Mutating a minibinder against a CUB domain-containing protein

The target is a CUB domain-containing protein from Neoptera.

Target sequence, possibly a single domain: MFCFSASSCDVVLNSDITKNGSVSSPLFPSPYPSRSYCRYDFQGRGKERVQIVFSDFNLYHPSDNSKECESIDSLVAYVHIDGRMEKIDNFCGSSVPKPLMSNGPKLILEFRGIYSSRHSRGFKATYSFTENFGITSGRQSPEFPCAFVFNSSETRNGTFASPNFPGFYPRDTECHYFFHGTKTEKVHLHFSYFDVEGVLPCEAISASDYVEFSNFMADDRKYSRKCGQLKEFDMESDRKFFRVTFRSNDRLDGTGFNATYQFLDEVDSYTPKPVQKNVAPKIGKCQKL

Starting minibinder: MTVIDQFSKAAQEFLKYIDKNFAKVGKEFLSKNPIPISKMTNSDIDALGNKIHRELKKQFMEKYGPKDFTQDELPFGRRAVKRHLFYAREQA

Predicted structure:
Amino acid sequence: MFCFSASSCDVVLNSDITKNGSVSSPLFPSPYPSRSYCRYDFQGRGKERVQIVFSDFNLYHPSDNSKECESIDSLVAYVHIDGRMEKIDNFCGSSVPKPLMSNGPKLILEFRGIYSSRHSRGFKATYSFTENFGITSGRQSPEFPCAFVFNSSETRNGTFASPNFPGFYPRDTECHYFFHGTKTEKVHLHFSYFDVEGVLPCEAISASDYVEFSNFMADDRKYSRKCGQLKEFDMESDRKFFRVTFRSNDRLDGTGFNATYQFLDEVDSYTPKPVQKNVAPKIGKCQKL
Amino acid sequence: MTVIDQFSKAAQEFLKYIDKNFAKVGKEFLSKNPIPISKMTNSDIDALGNKIHRELKKQFMEKYGPKDFTQDELPFGRRAVKRHLFYAREQA
Repeated sequence: MFCFSASSCDVVLNSDITKNGSVSSPLFPSPYPSRSYCRYDFQGRGKERVQIVFSDFNLYHPSDNSKECESIDSLVAYVHIDGRMEKIDNFCGSSVPKPLMSNGPKLILEFRGIYSSRHSRGFKATYSFTENFGITSGRQSPEFPCAFVFNSSETRNGTFASPNFPGFYPRDTECHYFFHGTKTEKVHLHFSYFDVEGVLPCEAISASDYVEFSNFMADDRKYSRKCGQLKEFDMESDRKFFRVTFRSNDRLDGTGFNATYQFLDEVDSYTPKPVQKNVAPKIGKCQKL
Repeated sequence: MTVIDQFSKAAQEFLKYIDKNFAKVGKEFLSKNPIPISKMTNSDIDALGNKIHRELKKQFMEKYGPKDFTQDELPFGRRAVKRHLFYAREQA
């Protein structure tokens, strides 16, 4: 027999009141009561997304036969897609989860403190209603919902990452990273971490997310799309402009990518000195007679 | 190194086990499911994927002994199973 007469701790968090704050389980950092069922309803607006970053997480779990999170103390995350709630995450145990981000302005966390124990502290997290997708590098461009511009005149090198990195990237998201060098420069990228959900040939129709590269705003056949769990790799533009586009679908998420960029001066790259061409190779072999 | 190369050896072997054995185990679960794969919603696939993942993990541990998987490792197993199901739906 099911019963919800246990304690409740529902909260509504409205971005019109505050853009960031913290949430926790009941009595945190003291153990939460058994049968604690809390709903944290994050209500952003417009183009905002909700990001949750955990600082502590310790929910009751059996020492043996750990069941899937569905049947024990857990924290479940839902987003609204086209008026429907969809589960995007389910957390349990004592490992601190990575950041999570909604795909739109609303997010619901449901805390299920079923059993608890004298050692089960619960969780503590900070939340934010943000419009930068958790991307803190580059200059955000208003021309696209998620776009960031990198000018060599402002910064010659740095990092860039997928939305919400190192957490799971949001669904149905397309982010552009536009790199602008001077006329003598090209762009060098190094991807040190890459986990983008997909299978070759990394096409949207095959239920793949991907990262796309181009010397142009349009598609560029020089570069194949990347998806899957990849080893470190480098990528380089032909000239001063380079576009990186990340795209996620509505199905599975990965943990994304982390990369560095560097503007290289082509003049320095292409000054092969010493040019000993006028040392007309007296054919290092002597041509004596 | 890939992300997965940094996981425990047991987790890496389990991911390989999923890829090798999904066709047999997944086919059994699909044949018993009242909803054909072509008509499953994303929620249907999520639920079925969790069931198949649980069975594959059980079989793996019966064959190779008990293993401990971290909360960073387990989602990759669930993703692998669900990836196979989504692919099957696209092919249907």

The structures and binding changes described here are all predictions, not measurements.

Does F76K/R79H/E90I help or hurt the starting design, our first parent?

Result: It hurts predicted binding badly. In the binder's third helix, Arg79 forms salt bridges with target Asp195 and Glu197. Histidine, shorter and mostly neutral, loses both, though it still hydrogen-bonds to target Asp253. Ile90 gives up glutamate's bridge to target Arg251. Lys76 gains one to target Asp195, apparently too little compensation.

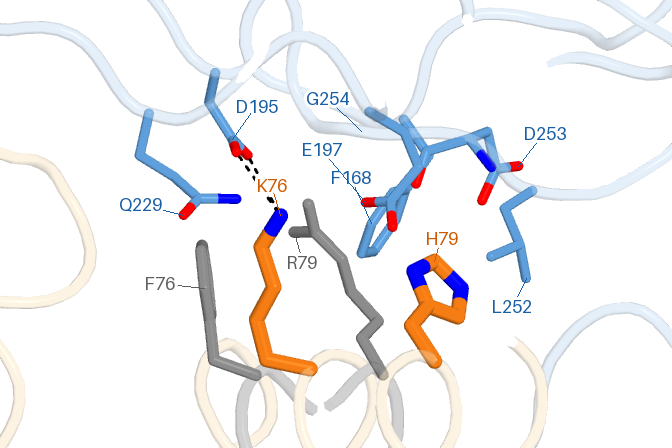
R79H and F76K near target Asp195, Glu197 and Asp253, with old side chains gray, new ones orange and target residues blue. In every panel, a dashed line is a polar contact in that particular model; the description keeps to bonds found in a majority of the models.

Is binding preserved, improved or reduced following M1Y/R79H/F86M?

Result: Sharply reduced, in the prediction. The variant cannot be placed reliably on the target, so its contacts are unknown. It gives up the binder's Arg79 again, along with the Phe86 ring that lies against target Arg251 and Leu252. Either loss could matter.

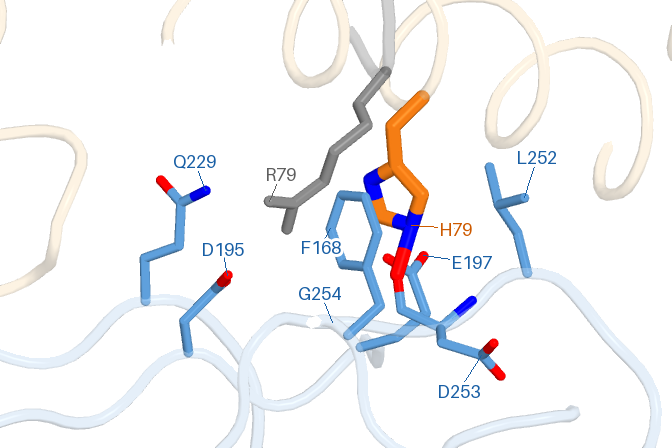
R79H, shown with target Asp195, Glu197 and Asp253.

How, does I4V/R83K change binding?

Result: It erodes predicted binding. In the binder's opening loop, the smaller Val4 only grazes target Gln229, where isoleucine packed. In the third helix, Lys83 keeps the salt bridge to target Glu197 but rests on Leu252 instead of Val199. Charge is unchanged, so side-chain shape probably matters at one or both sites.

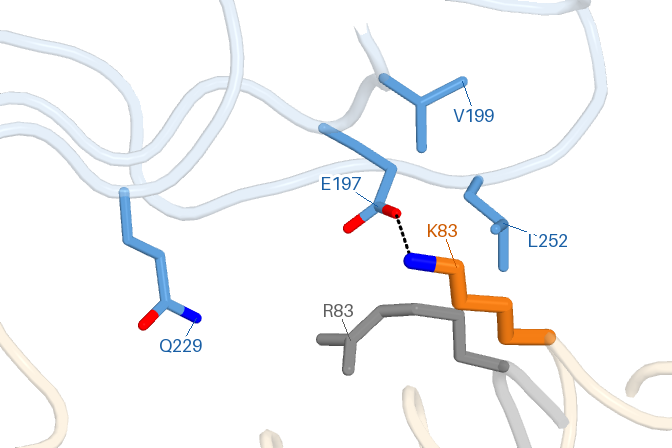
R83K beside target Glu197, Val199 and Leu252.

Is the D5E/F76L variant a stronger or weaker binder than the parent?

Result: Stronger, as modelled, and it becomes the parent. The mutated residues hardly explain why: binder Glu5 only brushes target Lys231, as aspartate did, and Leu76 drops phenylalanine's contact with target Asp195. The benefit may come from a shift in pose, which pairs binder Asp46 with target Lys87 and sets binder Val3 against target Asp195.

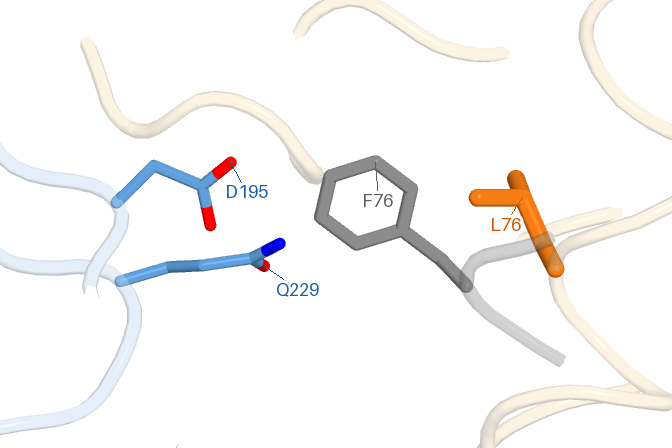
F76L near target Asp195 and Gln229.

Claim: T2L/N50E/R89Q and the parent bind about equally. True or false?

Result: False; the variant is predicted to bind far worse. Binder Leu2 stays against target Leu230 and Lys231 but loses Gln229. In the second helix, Glu50 loses asparagine's hydrogen bond to target Glu70. Gln89 removes a positive charge beside target Arg251, seemingly a sensible change, but the binder moves and its Asp46 parts from target Lys87. No single mutation can be blamed.

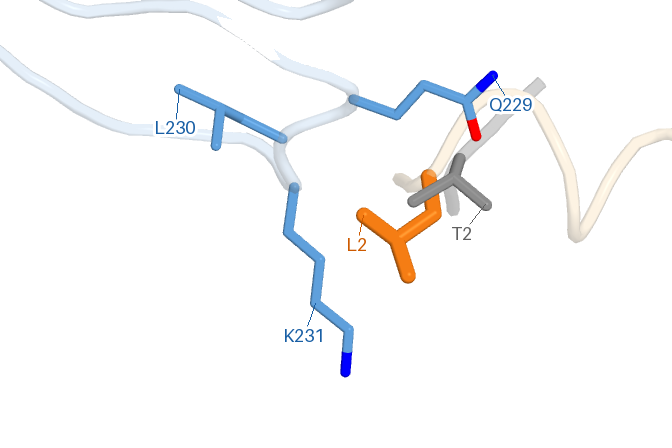
T2L beside target Gln229, Leu230 and Lys231.

Is the N50D/E90D variant a poorer binder than the parent?

Result: Yes, a much poorer one by prediction. Binder Asp50 loses the hydrogen bond to target Glu70. The shorter Asp90 still pairs with target Arg251 but no longer lies against Ala204 and Ile205. The pose also changes, with binder Asp46 trading target Lys87 for Arg171, so the cost may lie in the overall rearrangement.

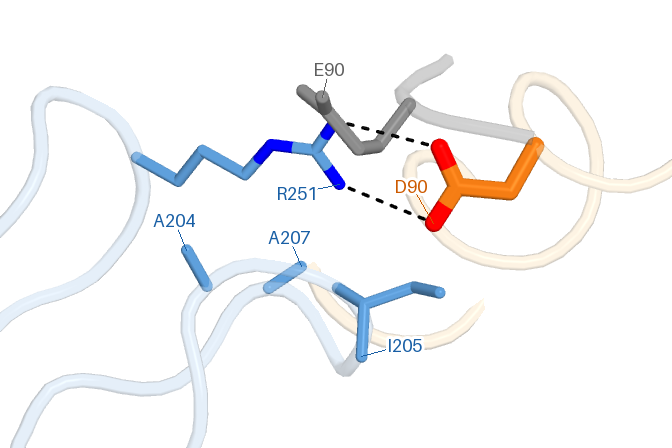
E90D with target Ala204, Ile205 and Arg251.

Does T2S/P75Y/E90D help or hurt?

Result: It helps predicted binding, and all three mutations carry forward. In the binder's third helix, Pro75 had no lasting contact, whereas Tyr75 packs against target Phe168 and hydrogen-bonds to Asp253. A ring tipped with a hydroxyl suits such an aromatic and acidic patch. Binder Ser2 and Asp90 each shed some packing, so tyrosine is the likeliest contributor, although the shifted pose also pairs binder Arg54 with target Glu70.

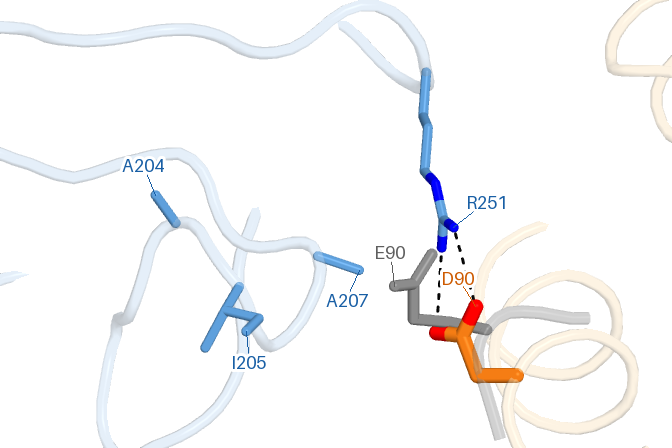
E90D near target Ala204, Ile205, Ala207 and Arg251.

Is binding preserved, improved or reduced following Q6R/F7M/N50D?

Result: Improved, as computed, making this the new parent. In the binder's opening loop, Arg6 adds a hydrogen bond to the backbone of target Ser192, while position 7 remains without a steady partner. Binder Asp50 forms a salt bridge with target Lys87, which asparagine only skimmed. N50D and E90D fared badly as a pair, yet both are now in the parent, suggesting that their effects depend on the surrounding sequence and pose.

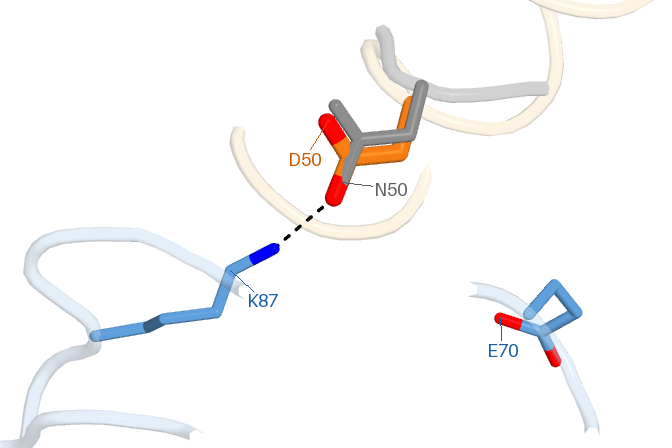
N50D with target Glu70 and Lys87.

How, briefly, does L74V/R79M change binding?

Result: It severely erodes modelled binding. Binder Met79 is long but uncharged, and settles against target Leu252 without arginine's links to Asp195, Glu197 and the Asp253 backbone. Binder Val74 loses leucine's contact with target Lys67, and both salt bridges to target Lys87 disappear. Hydrophobic packing seems a poor substitute for charge here.

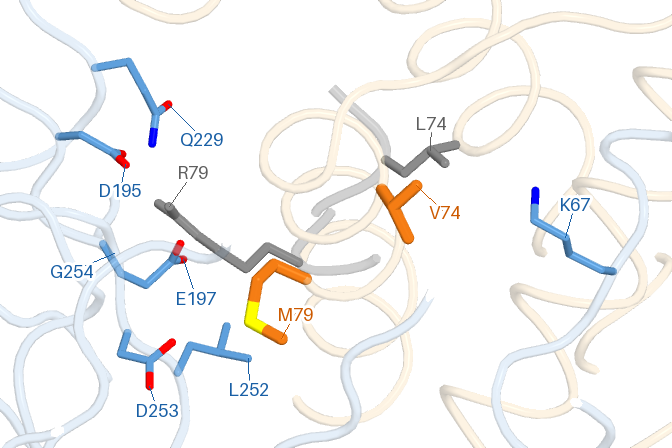
R79M and L74V with target Lys67, Asp195, Glu197 and Leu252.

Is I4D/Y75R/H84K stronger or weaker than the parent?

Result: Weaker, in the prediction. Binder Arg75 keeps contact with target Phe168 and forms salt bridges with Asp89 and Asp253, while binder position 84 stays off the interface. The trouble may be in the opening loop: Asp4 loses isoleucine's packing against target Gln229, and its neighbor Glu5 lets go of target Lys231.

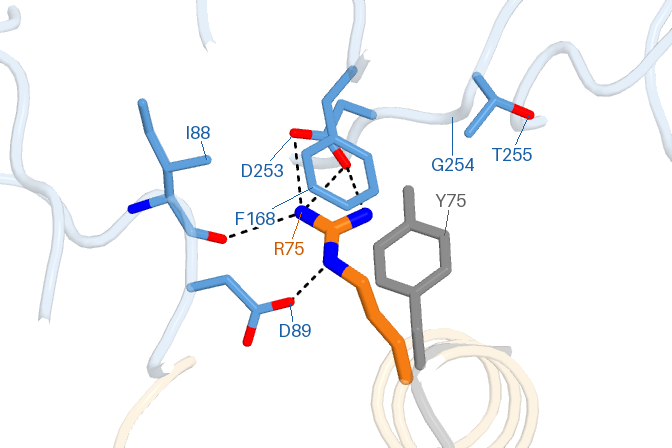
Y75R among target Asp89, Phe168 and Asp253.

Claim: A23P/Y75R/H84Q and the parent bind about equally. True or false?

Result: True, about equally as modelled, so the parent stays. Binder Arg75 makes the same contacts as in the previous variant, and neither Pro23, in the first helix, nor Gln84 engages the target. Arginine therefore looks tolerable at 75, though its extra salt bridges bring no evident gain. That adds to the suspicion that I4D caused the previous decline.

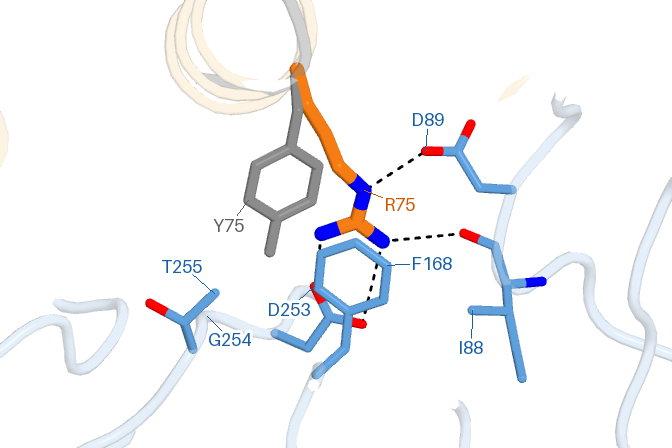
Y75R with target Ile88, Asp89, Phe168 and Asp253.

Is K27N/D68E/Q91I a poorer binder than the parent?

Result: No, it is predicted to be equivalent, and the parent is kept. Binder positions 27 and 91 have no stable target contacts before or after. Glu68, in the loop before the third helix, loses aspartate's salt bridge to target Lys67, which suggests that this pair is dispensable.

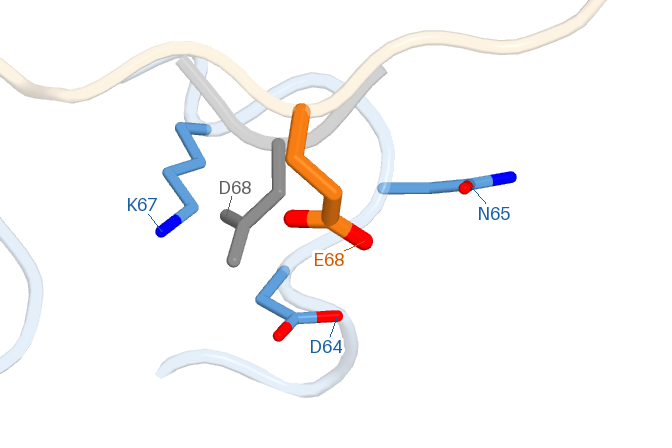
D68E near target Asp64, Asn65 and Lys67.

Does D46K/R79A help or hurt?

Result: It hurts computed binding greatly. Reversing the charge at 46, in the binder's second helix, swaps a salt bridge with target Lys87 for one with Glu86 and puts lysine near the target's positive Arg171. Binder Ala79 keeps none of arginine's polar contacts. Both mutations may contribute, but the outcome matches every other replacement of Arg79.

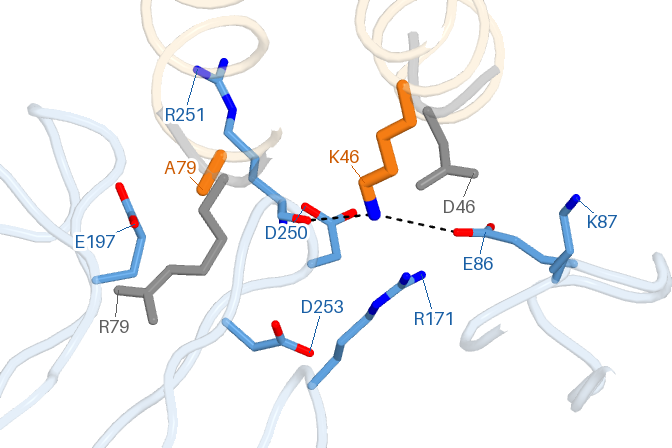
R79A and D46K with target Glu86, Lys87, Arg171 and Glu197.

Is binding preserved, improved or reduced following D19N/D68P/Y75H?

Result: Reduced, by prediction. Binder His75 still meets target Phe168 but lacks tyrosine's hydrogen bond to Asp253. Binder Asn19 has no steady contact, and Pro68 loses the seemingly dispensable bridge to target Lys67. Proline may also reshape its loop, since neighboring Phe69 loses a backbone hydrogen bond to that same lysine. The shorter side chain at 75, the stiffer loop or both could be responsible.

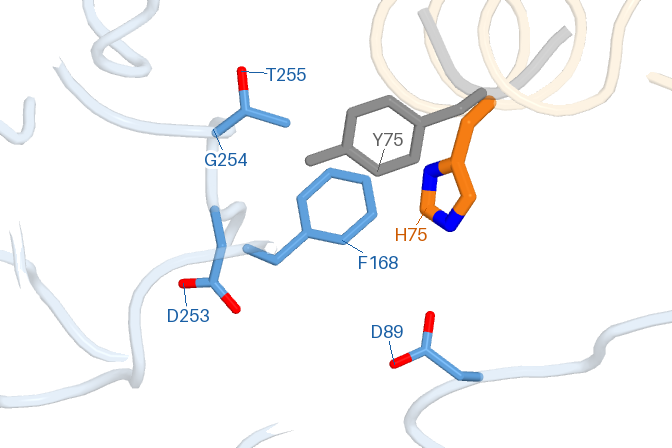
Y75H beside target Asp89, Phe168 and Asp253.

The best design overall carries T2S/D5E/Q6R/F7M/N50D/P75Y/F76L/E90D. It has a confidently modelled interface and is predicted to bind far better than the start.

Its sequence is: MSVIERMSKAAQEFLKYIDKNFAKVGKEFLSKNPIPISKMTNSDIDALGDKIHRELKKQFMEKYGPKDFTQDELYLGRRAVKRHLFYARDQA

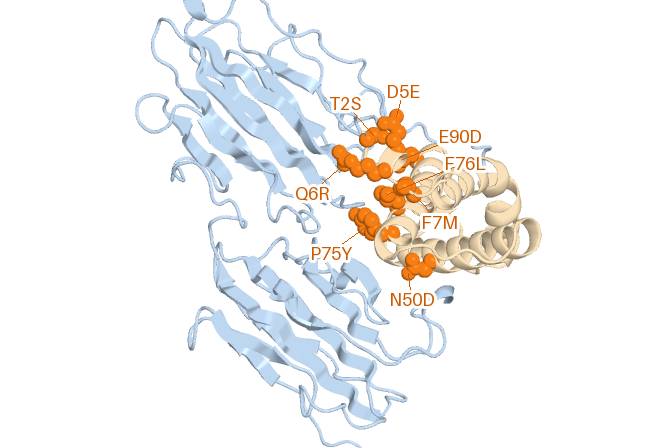
The whole final complex, with the target pale blue, the binder pale orange and side chains that differ from the start as orange spheres.

What does this target want from a binder? The predictions most consistently favor arginine at binder position 79, facing target Asp195 and Glu197. Every variant replacing it does far worse, although each carries other mutations too. Along the same helix, they favor tyrosine or arginine at 75 to span target Phe168 and Asp253, arginine at 83 for target Glu197, phenylalanine at 86 against target Arg251 and Leu252, and an acid at 90 to pair with that arginine.

On the binder's second helix, the favored arrangement puts aspartates at 46 and 50 beside target Lys87, and positive side chains at 54 and 57 opposite target Glu70 and Glu68. In the opening loop, it keeps hydrophobic Val3 and Ile4 against target Tyr193 and Gln229, with Glu5 reaching target Lys231 and Arg6 the backbone of target Ser192. The changes to avoid, on these predictions, are removing the charge at 79, shrinking or charging position 4, and giving up the polar reach of position 75.